The surface we are looking at has two parts: the exposed edge of a β-strand and, beside it, a helix face rich in alanine and glycine. It belongs to an OsmC family peroxiredoxin from Bacteroidota. Our 82-residue minibinder pairs its first strand with that edge and lays its helix against the target's.

Here is the target: MGTNPEELIGAAHAGCFSMQLSFLLNEAGFTADNIDTAASVNFLDGTIVSIELNLTATIPNIGDEKFQEIAMAAKAKCPISRLLNAEIILTAALV

And here is the starting binder, our first working design: GRVTVTVRLVFRRSPDGKRTTVIVTVEIRDDDGYFRVTFEIERVRDDDDDRSIVIRMLDREGKGPAEAAAVLLALLFLLAFL

Folding the sequences together gives this model.
Amino acid sequence: MGTNPEELIGAAHAGCFSMQLSFLLNEAGFTADNIDTAASVNFLDGTIVSIELNLTATIPNIGDEKFQEIAMAAKAKCPISRLLNAEIILTAALV
Amino acid sequence: GRVTVTVRLVFRRSPDGKRTTVIVTVEIRDDDGYFRVTFEIERVRDDDDDRSIVIRMLDREGKGPAEAAAVLLALLFLLAFL
Repeated sequence: MGTNPEELIGAAHAGCFSMQLSFLLNEAGFTADNIDTAASVNFLDGTIVSIELNLTATIPNIGDEKFQEIAMAAKAKCPISRLLNAEIILTAALV
Repeated sequence: GRVTVTVRLVFRRSPDGKRTTVIVTVEIRDDDGYFRVTFEIERVRDDDDDRSIVIRMLDREGKGPAEAAAVLLALLFLLAFL
């Protein structure tokens, strides 16, 4: 059952990660056609215990190794990731 | 409990790089249902690195003002990076 706080955190995290990713991709010379980020916020007894980030993207000319590297950097650099004391799990795939 | 928020971005950029259009879909889903909204965000940058931002809602489905607040937060993050 969702609540306003969990929805807000999820939206902030998905938005933050998507834009951090877009920025890092552009810095590395890549331009995404699309980015799809799902933030699944798991909470228990009033505490957010984990967030699962599921990323899929279409990015011309990028190889999987570079994509994974940049995606992991986006997770690490995202302000919401750095704020939260919760486990953050990234799954990333090119489509 | 579990809530999933999906932010989907589709990027279009003019050949001169001065105009960027992003189609943004935000979906919030839990056990009770979902809320989805689609916006078009257009950013035009002039020669002084100033920008004009126009936002147009394209579509809306589902429930409730709580989900609207989450959409607004996601948009604020997107505007900071466009």

Nothing here is measured; the structures and effects on binding are a computer model's predictions, presumably sensible ones.

We begin with the binder replacements V5A, R13W, I28M and L73Y. Val5 rests on the target's Gly10 and Ala11, Arg13 grazes its Asn26, Ile28 meets its Glu7, and Leu73 covers its Leu8 and Ala12. Once these are made, the binder is predicted to grip far more loosely than the working design. It sits differently: Ala5 pairs with target Val41 instead of Ala39, and Tyr73 finds no lasting partner. The slipped strand may explain the loss, though we cannot blame any single replacement.

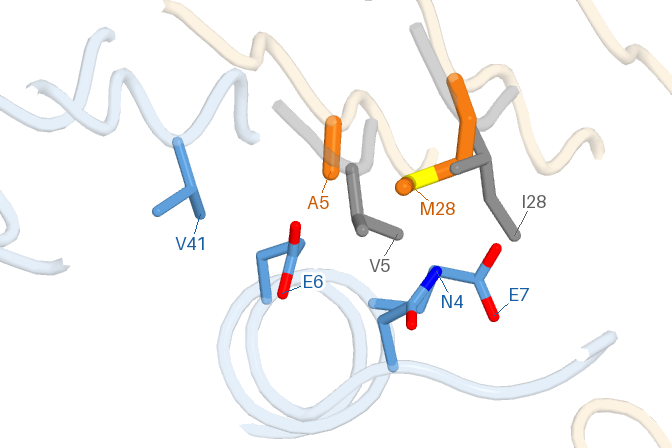
V5A and I28M near target Asn4, Glu6, Glu7 and Val41, with the old binder overlaid on the new pose; old side chains are gray, new ones orange and target residues blue. Throughout, dashed lines are the polar contacts of just the one model drawn; the text counts only contacts that most of the models share.

Next come V3W, V10T, A70R and L78M. Val3 touches target Glu7, Val10 brushes Asp33 and Asn34, Ala70 sits against Glu7 and Leu8, and Leu78 against Met19. The computed verdict is strongly detrimental. No reliable binding arrangement emerges, so I can only suggest that tryptophan and arginine are too bulky for these sites.

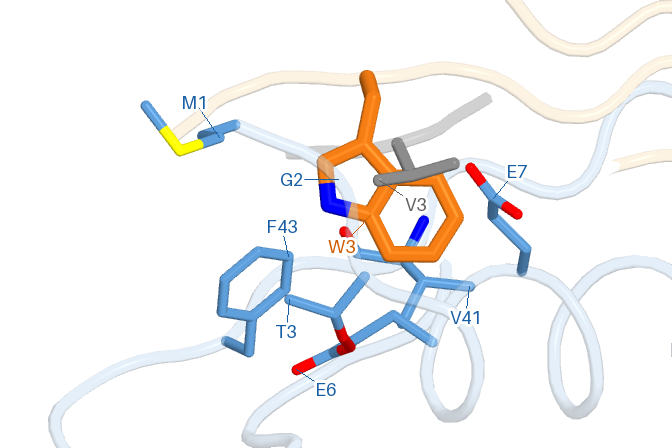
V3W, overlaid on the earlier pose, near target Glu6, Glu7, Val41 and Phe43.

Now take V10D with F77Q, where Val10 skims target Asn34 and Phe77 lies against target Ala12, Cys16 and Ile80. This mutant is predicted to perform on a par with the working design, so we leave it. Asp10 hydrogen-bonds to Asn34, and Gln77 to the backbone of Ala12 and Cys16. The polar bonds may offset the missing ring.

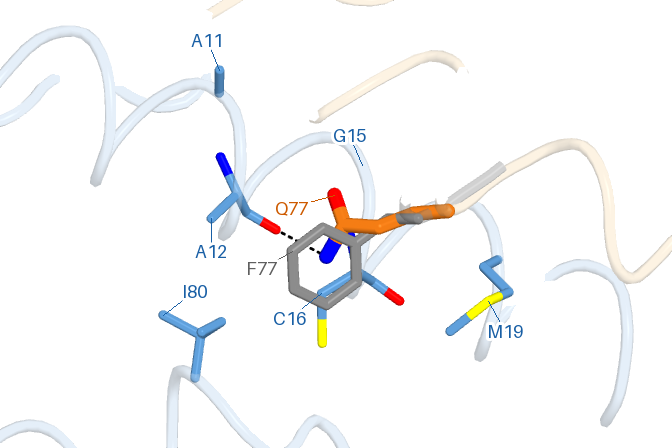
F77Q among target Ala12, Gly15, Cys16 and Ile80.

What about A66R and L78V? Ala66 scarcely reaches target Asn4 and Glu7, while Leu78 leans on Met19. With both made, the binder is expected to hold about as tightly as before, and neither is kept. Arg66 forms a salt bridge with target Glu7, but Val78 nearly loses Met19, so a gain and a loss may cancel.

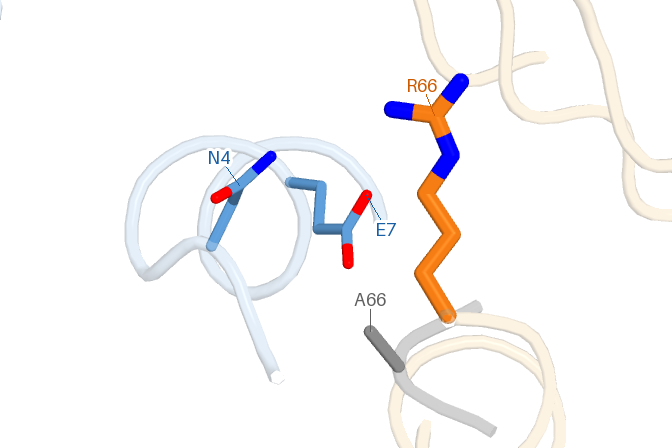
A66R beside target Asn4 and Glu7.

Back on the strand, we have L9I and R13Q. Leu9 meets target Ile35 through both backbone and side chain, and Arg13 lightly touches target Asn26. The prediction is severely detrimental, and leaves no trustworthy pose to inspect. Perhaps isoleucine, which branches closer to the backbone, fits poorly here.

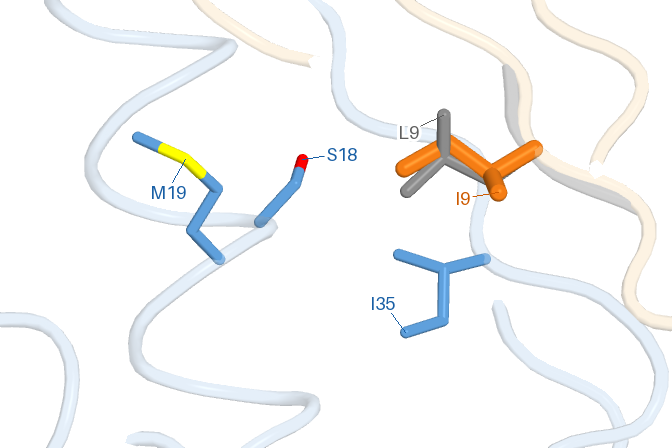
L9I near target Ser18, Met19 and Ile35.

T6A and F81Y change the residues lying on target Ala38 and Met19, respectively. In the model, this form performs far worse than the working design. Both contacts survive, so they do not explain the drop. Others disappear elsewhere, including binder Arg2's hydrogen bond to target Ser40.

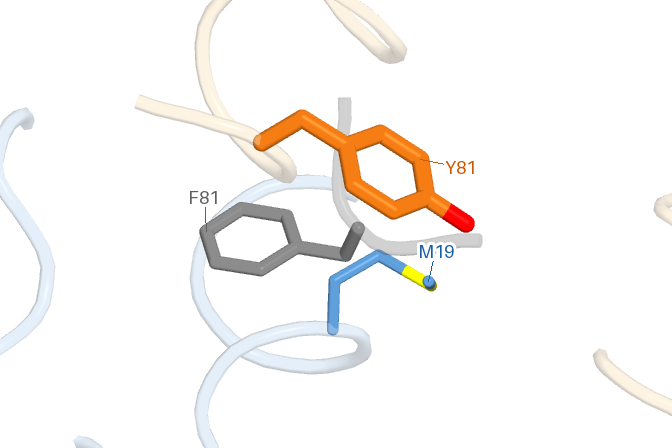
F81Y beside target Met19.

Consider V3L with F77K. Val3 touches target Glu7 and pairs with the backbone of Val41, while Phe77 covers Ala12, Cys16 and Ile80. After these replacements, the predicted grip is much looser. The binder shifts, Leu3 pairs with target Phe43, and Lys77 has no stable contact. The longer leucine may displace the strand, and a charge probably suits that nonpolar helix patch badly.

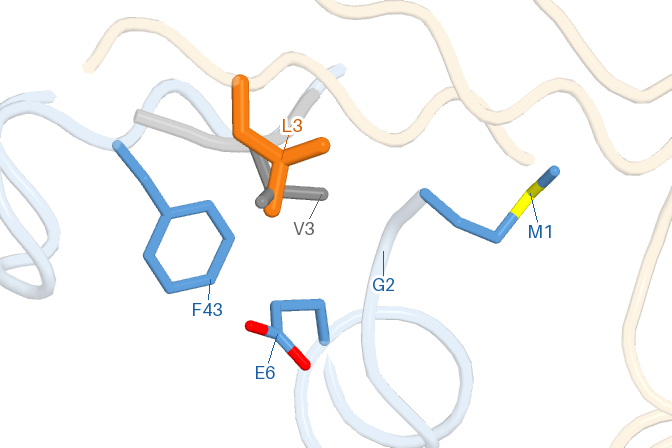
V3L near target Glu6 and Phe43, with the old binder overlaid on the new pose.

Another mutant combines R2K, L73F, L78F and F81Q. Arg2 bonds to target Ser40 and Glu52, Leu73 covers Leu8 and Ala12, and Leu78 and Phe81 share Met19. The modelled verdict is detrimental. Phe78 still reaches Met19, but Lys2 loses arginine's bonds, and Phe73 and Gln81 make no lasting contact. Lysine may be a poor stand-in for arginine's broad hydrogen-bonding tip, though lost packing could matter as much.

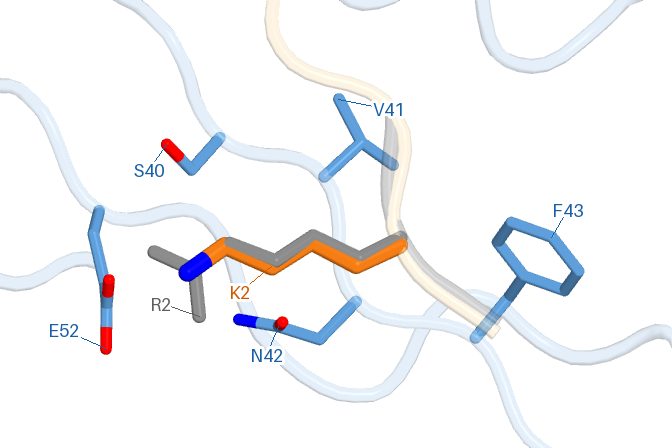
R2K near target Ser40, Asn42 and Glu52.

Along the binder's helix we now make A66R, E67R, F77Q and F81M. Ala66 grazes target Glu7, and Glu67 puts a negative charge near that same acid. Phe77 sits on target Ala12, Cys16 and Ile80, and Phe81 on Met19. This form is predicted to perform better, and it becomes the working design. Arg67 makes a salt bridge with target Glu7, Arg66 bonds to the backbone of Met1, Gln77 lies over Ala12, Gly15 and Cys16, and Met81 keeps Met19. Turning repulsion into attraction is a plausible reason, but no mutant isolates it.

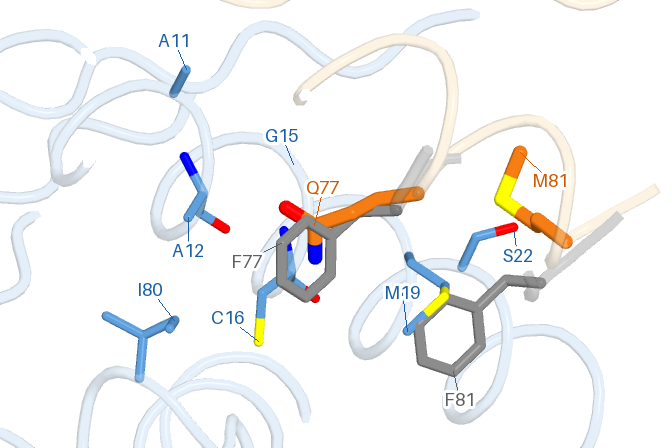
F77Q and F81M near target Ala12, Gly15, Cys16 and Met19.

From there we try A74V and L78V. Ala74 now hardly reaches target Ala11, and Leu78 only skims Gly15 and Ser18. Once both are made, the binder is expected to grip more tightly, and we carry them forward. Val74 settles on target Ala11, as does binder Leu73, while Val78 has no consistent contact. Valine may fill space that alanine leaves open, which fits L78V bringing no gain in its earlier pairing.

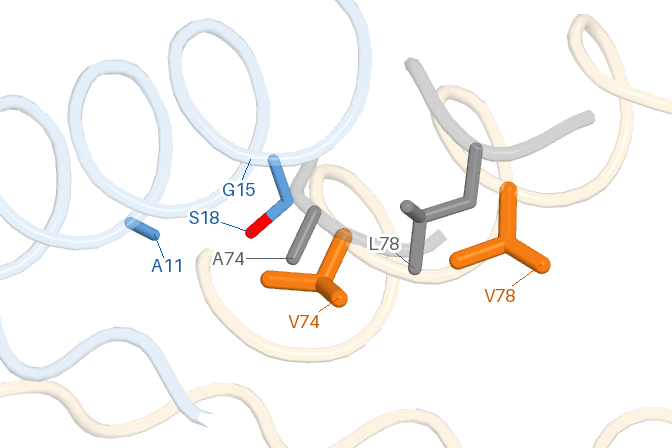
A74V and L78V opposite target Ala11, Gly15 and Ser18.

Then come F11R and R66L. Phe11 pairs with the backbone of target Asp33 and rests on Ile35, while Arg66 contacts target Met1 and Thr3. The predicted effect is detrimental. Both new residues merely brush the target, so this end of the strand may have lost an anchor, as may the helix.

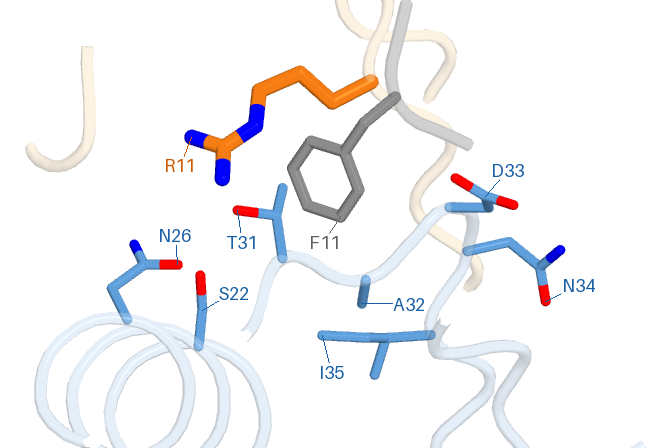
F11R near target Asn26, Asp33 and Ile35.

R13D and A70W alter residues in only light contact, Arg13 with target Thr31 and Ala32, and Ala70 with Glu7, Leu8 and Ala11. This mutant is computed to perform far worse than the working design. Asp13 makes no lasting contact, and Trp70 presses on target Ala11. The contacts offer no clear cause, but both mutants with a large residue at binder position 70 fare badly, suggesting limited room.

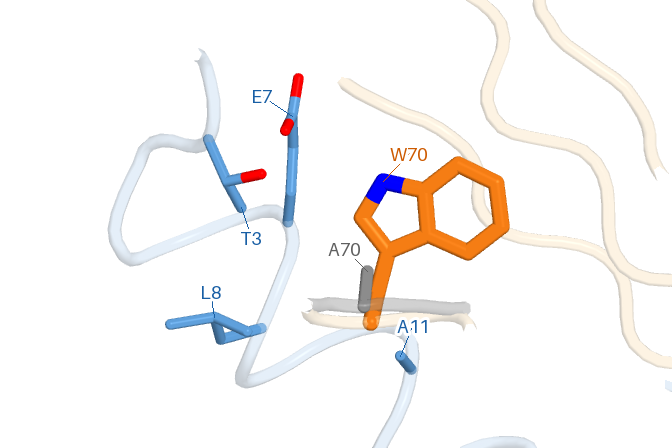
A70W near target Thr3, Glu7, Leu8 and Ala11.

Now look at G1M, R67E, A69L and Q77F. Gly1 pairs with target Phe43, Arg67 bridges to Glu7, Ala69 grazes Thr3 and Leu8, and Gln77 now bonds to the backbone of Ala11 and Cys16. With these in place, the modelled grip is far weaker. The pairing with Phe43 survives and Leu69 remains marginal, but Glu67 again faces a like charge, and Phe77 packs without glutamine's hydrogen bonds. Losing those polar interactions probably contributes.

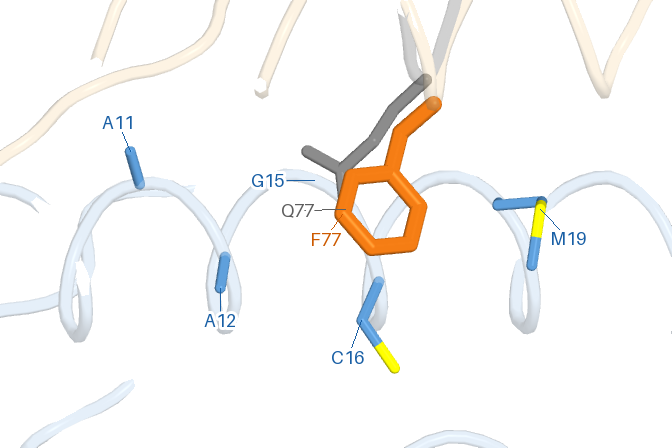
Q77F among target Ala11, Ala12, Gly15, Cys16 and Met19.

Our next pair is M57E and M81F. Met57 has no regular contact with the target, and Met81 lies on its Met19. The computed verdict is beneficial, so both join the working design. Glu57 stays out of contact, while the restored Phe81 spans target Met19, Ser22 and Phe23. Binder Leu9 and Val78 also close on Met19. That fuller hydrophobic cluster is the likelier explanation, although Glu57 could help indirectly.

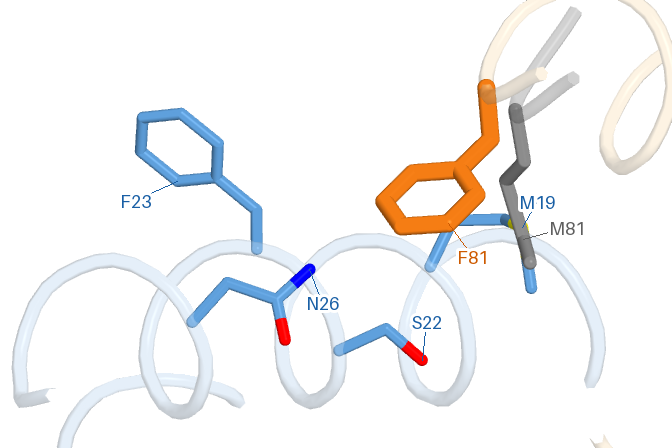
M81F near target Met19, Ser22, Phe23 and Asn26.

We follow with L9M and Q77F. Leu9 touches target Met19 and pairs with Ile35, and Gln77 bonds to the target helix's backbone. This form is predicted to perform worse than the working design. Met9 adds packing on target Ser18 and Ile35, and Phe77 covers Ala12, Gly15 and Cys16. But glutamine's bonds vanish, Val78 leaves target Met19 and Phe81 leaves Ser22, which may outweigh the additions.

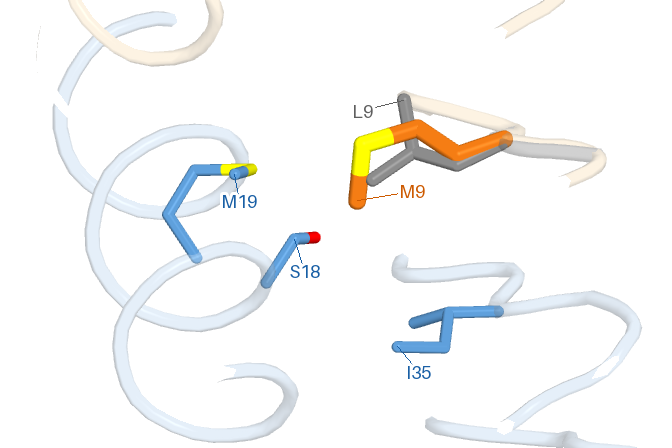
L9M beside target Ser18, Met19 and Ile35.

K18R and V37A change a loop residue and a third-strand residue, neither in sustained contact with the target. Once they are made, the binder is expected to grip about as tightly as the working design, which stays as it is. The new side chains also miss the target, presumably explaining the indifference.

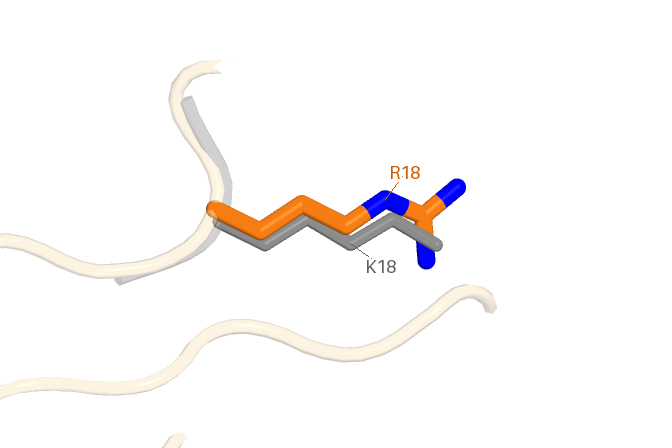
K18R, with no target residue near enough to draw.

So our best design carries M57E, A66R, E67R, A74V, F77Q and L78V. It is predicted to bind far better than the start, with a confidently modelled interface.

Here is its sequence: GRVTVTVRLVFRRSPDGKRTTVIVTVEIRDDDGYFRVTFEIERVRDDDDDRSIVIRELDREGKGPRRAAAVLLVLLQVLAFL

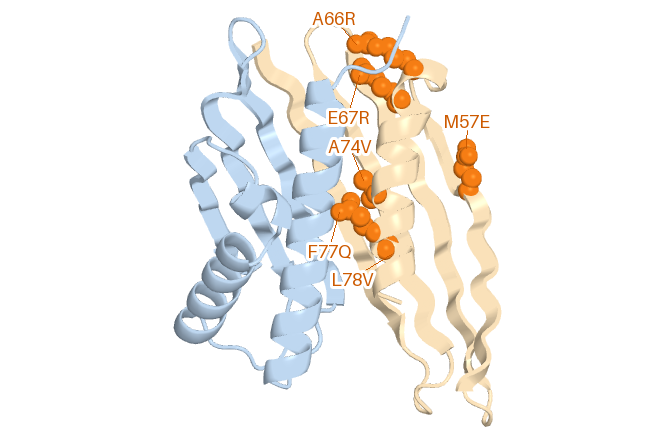
The final complex, with the target pale blue, the binder pale orange and side chains that differ from the start as orange spheres.

What, then, does this target want? Bearing in mind that the replacements come in groups, the predictions favor a binder strand paired backbone to backbone along target Asp33 to Phe43. That strand keeps compact valines at positions 3, 5 and 7, hydrophobic Leu9 and Phe11, and Arg2 reaching target Ser40 and Glu52.

On the binder's helix, they favor a positive charge at 67 opposite target Glu7, leucine at 73 on Ala12, and valine at 74 on Ala11. Glutamine at 77 offers hydrogen bonds to the target's backbone, and phenylalanine at 81 covers its Met19, Ser22 and Phe23. They argue against bulk at binder positions 3 and 70, aromatic rings at 73, an acid at 67, lysine at 77, and polar groups at 11 and 81.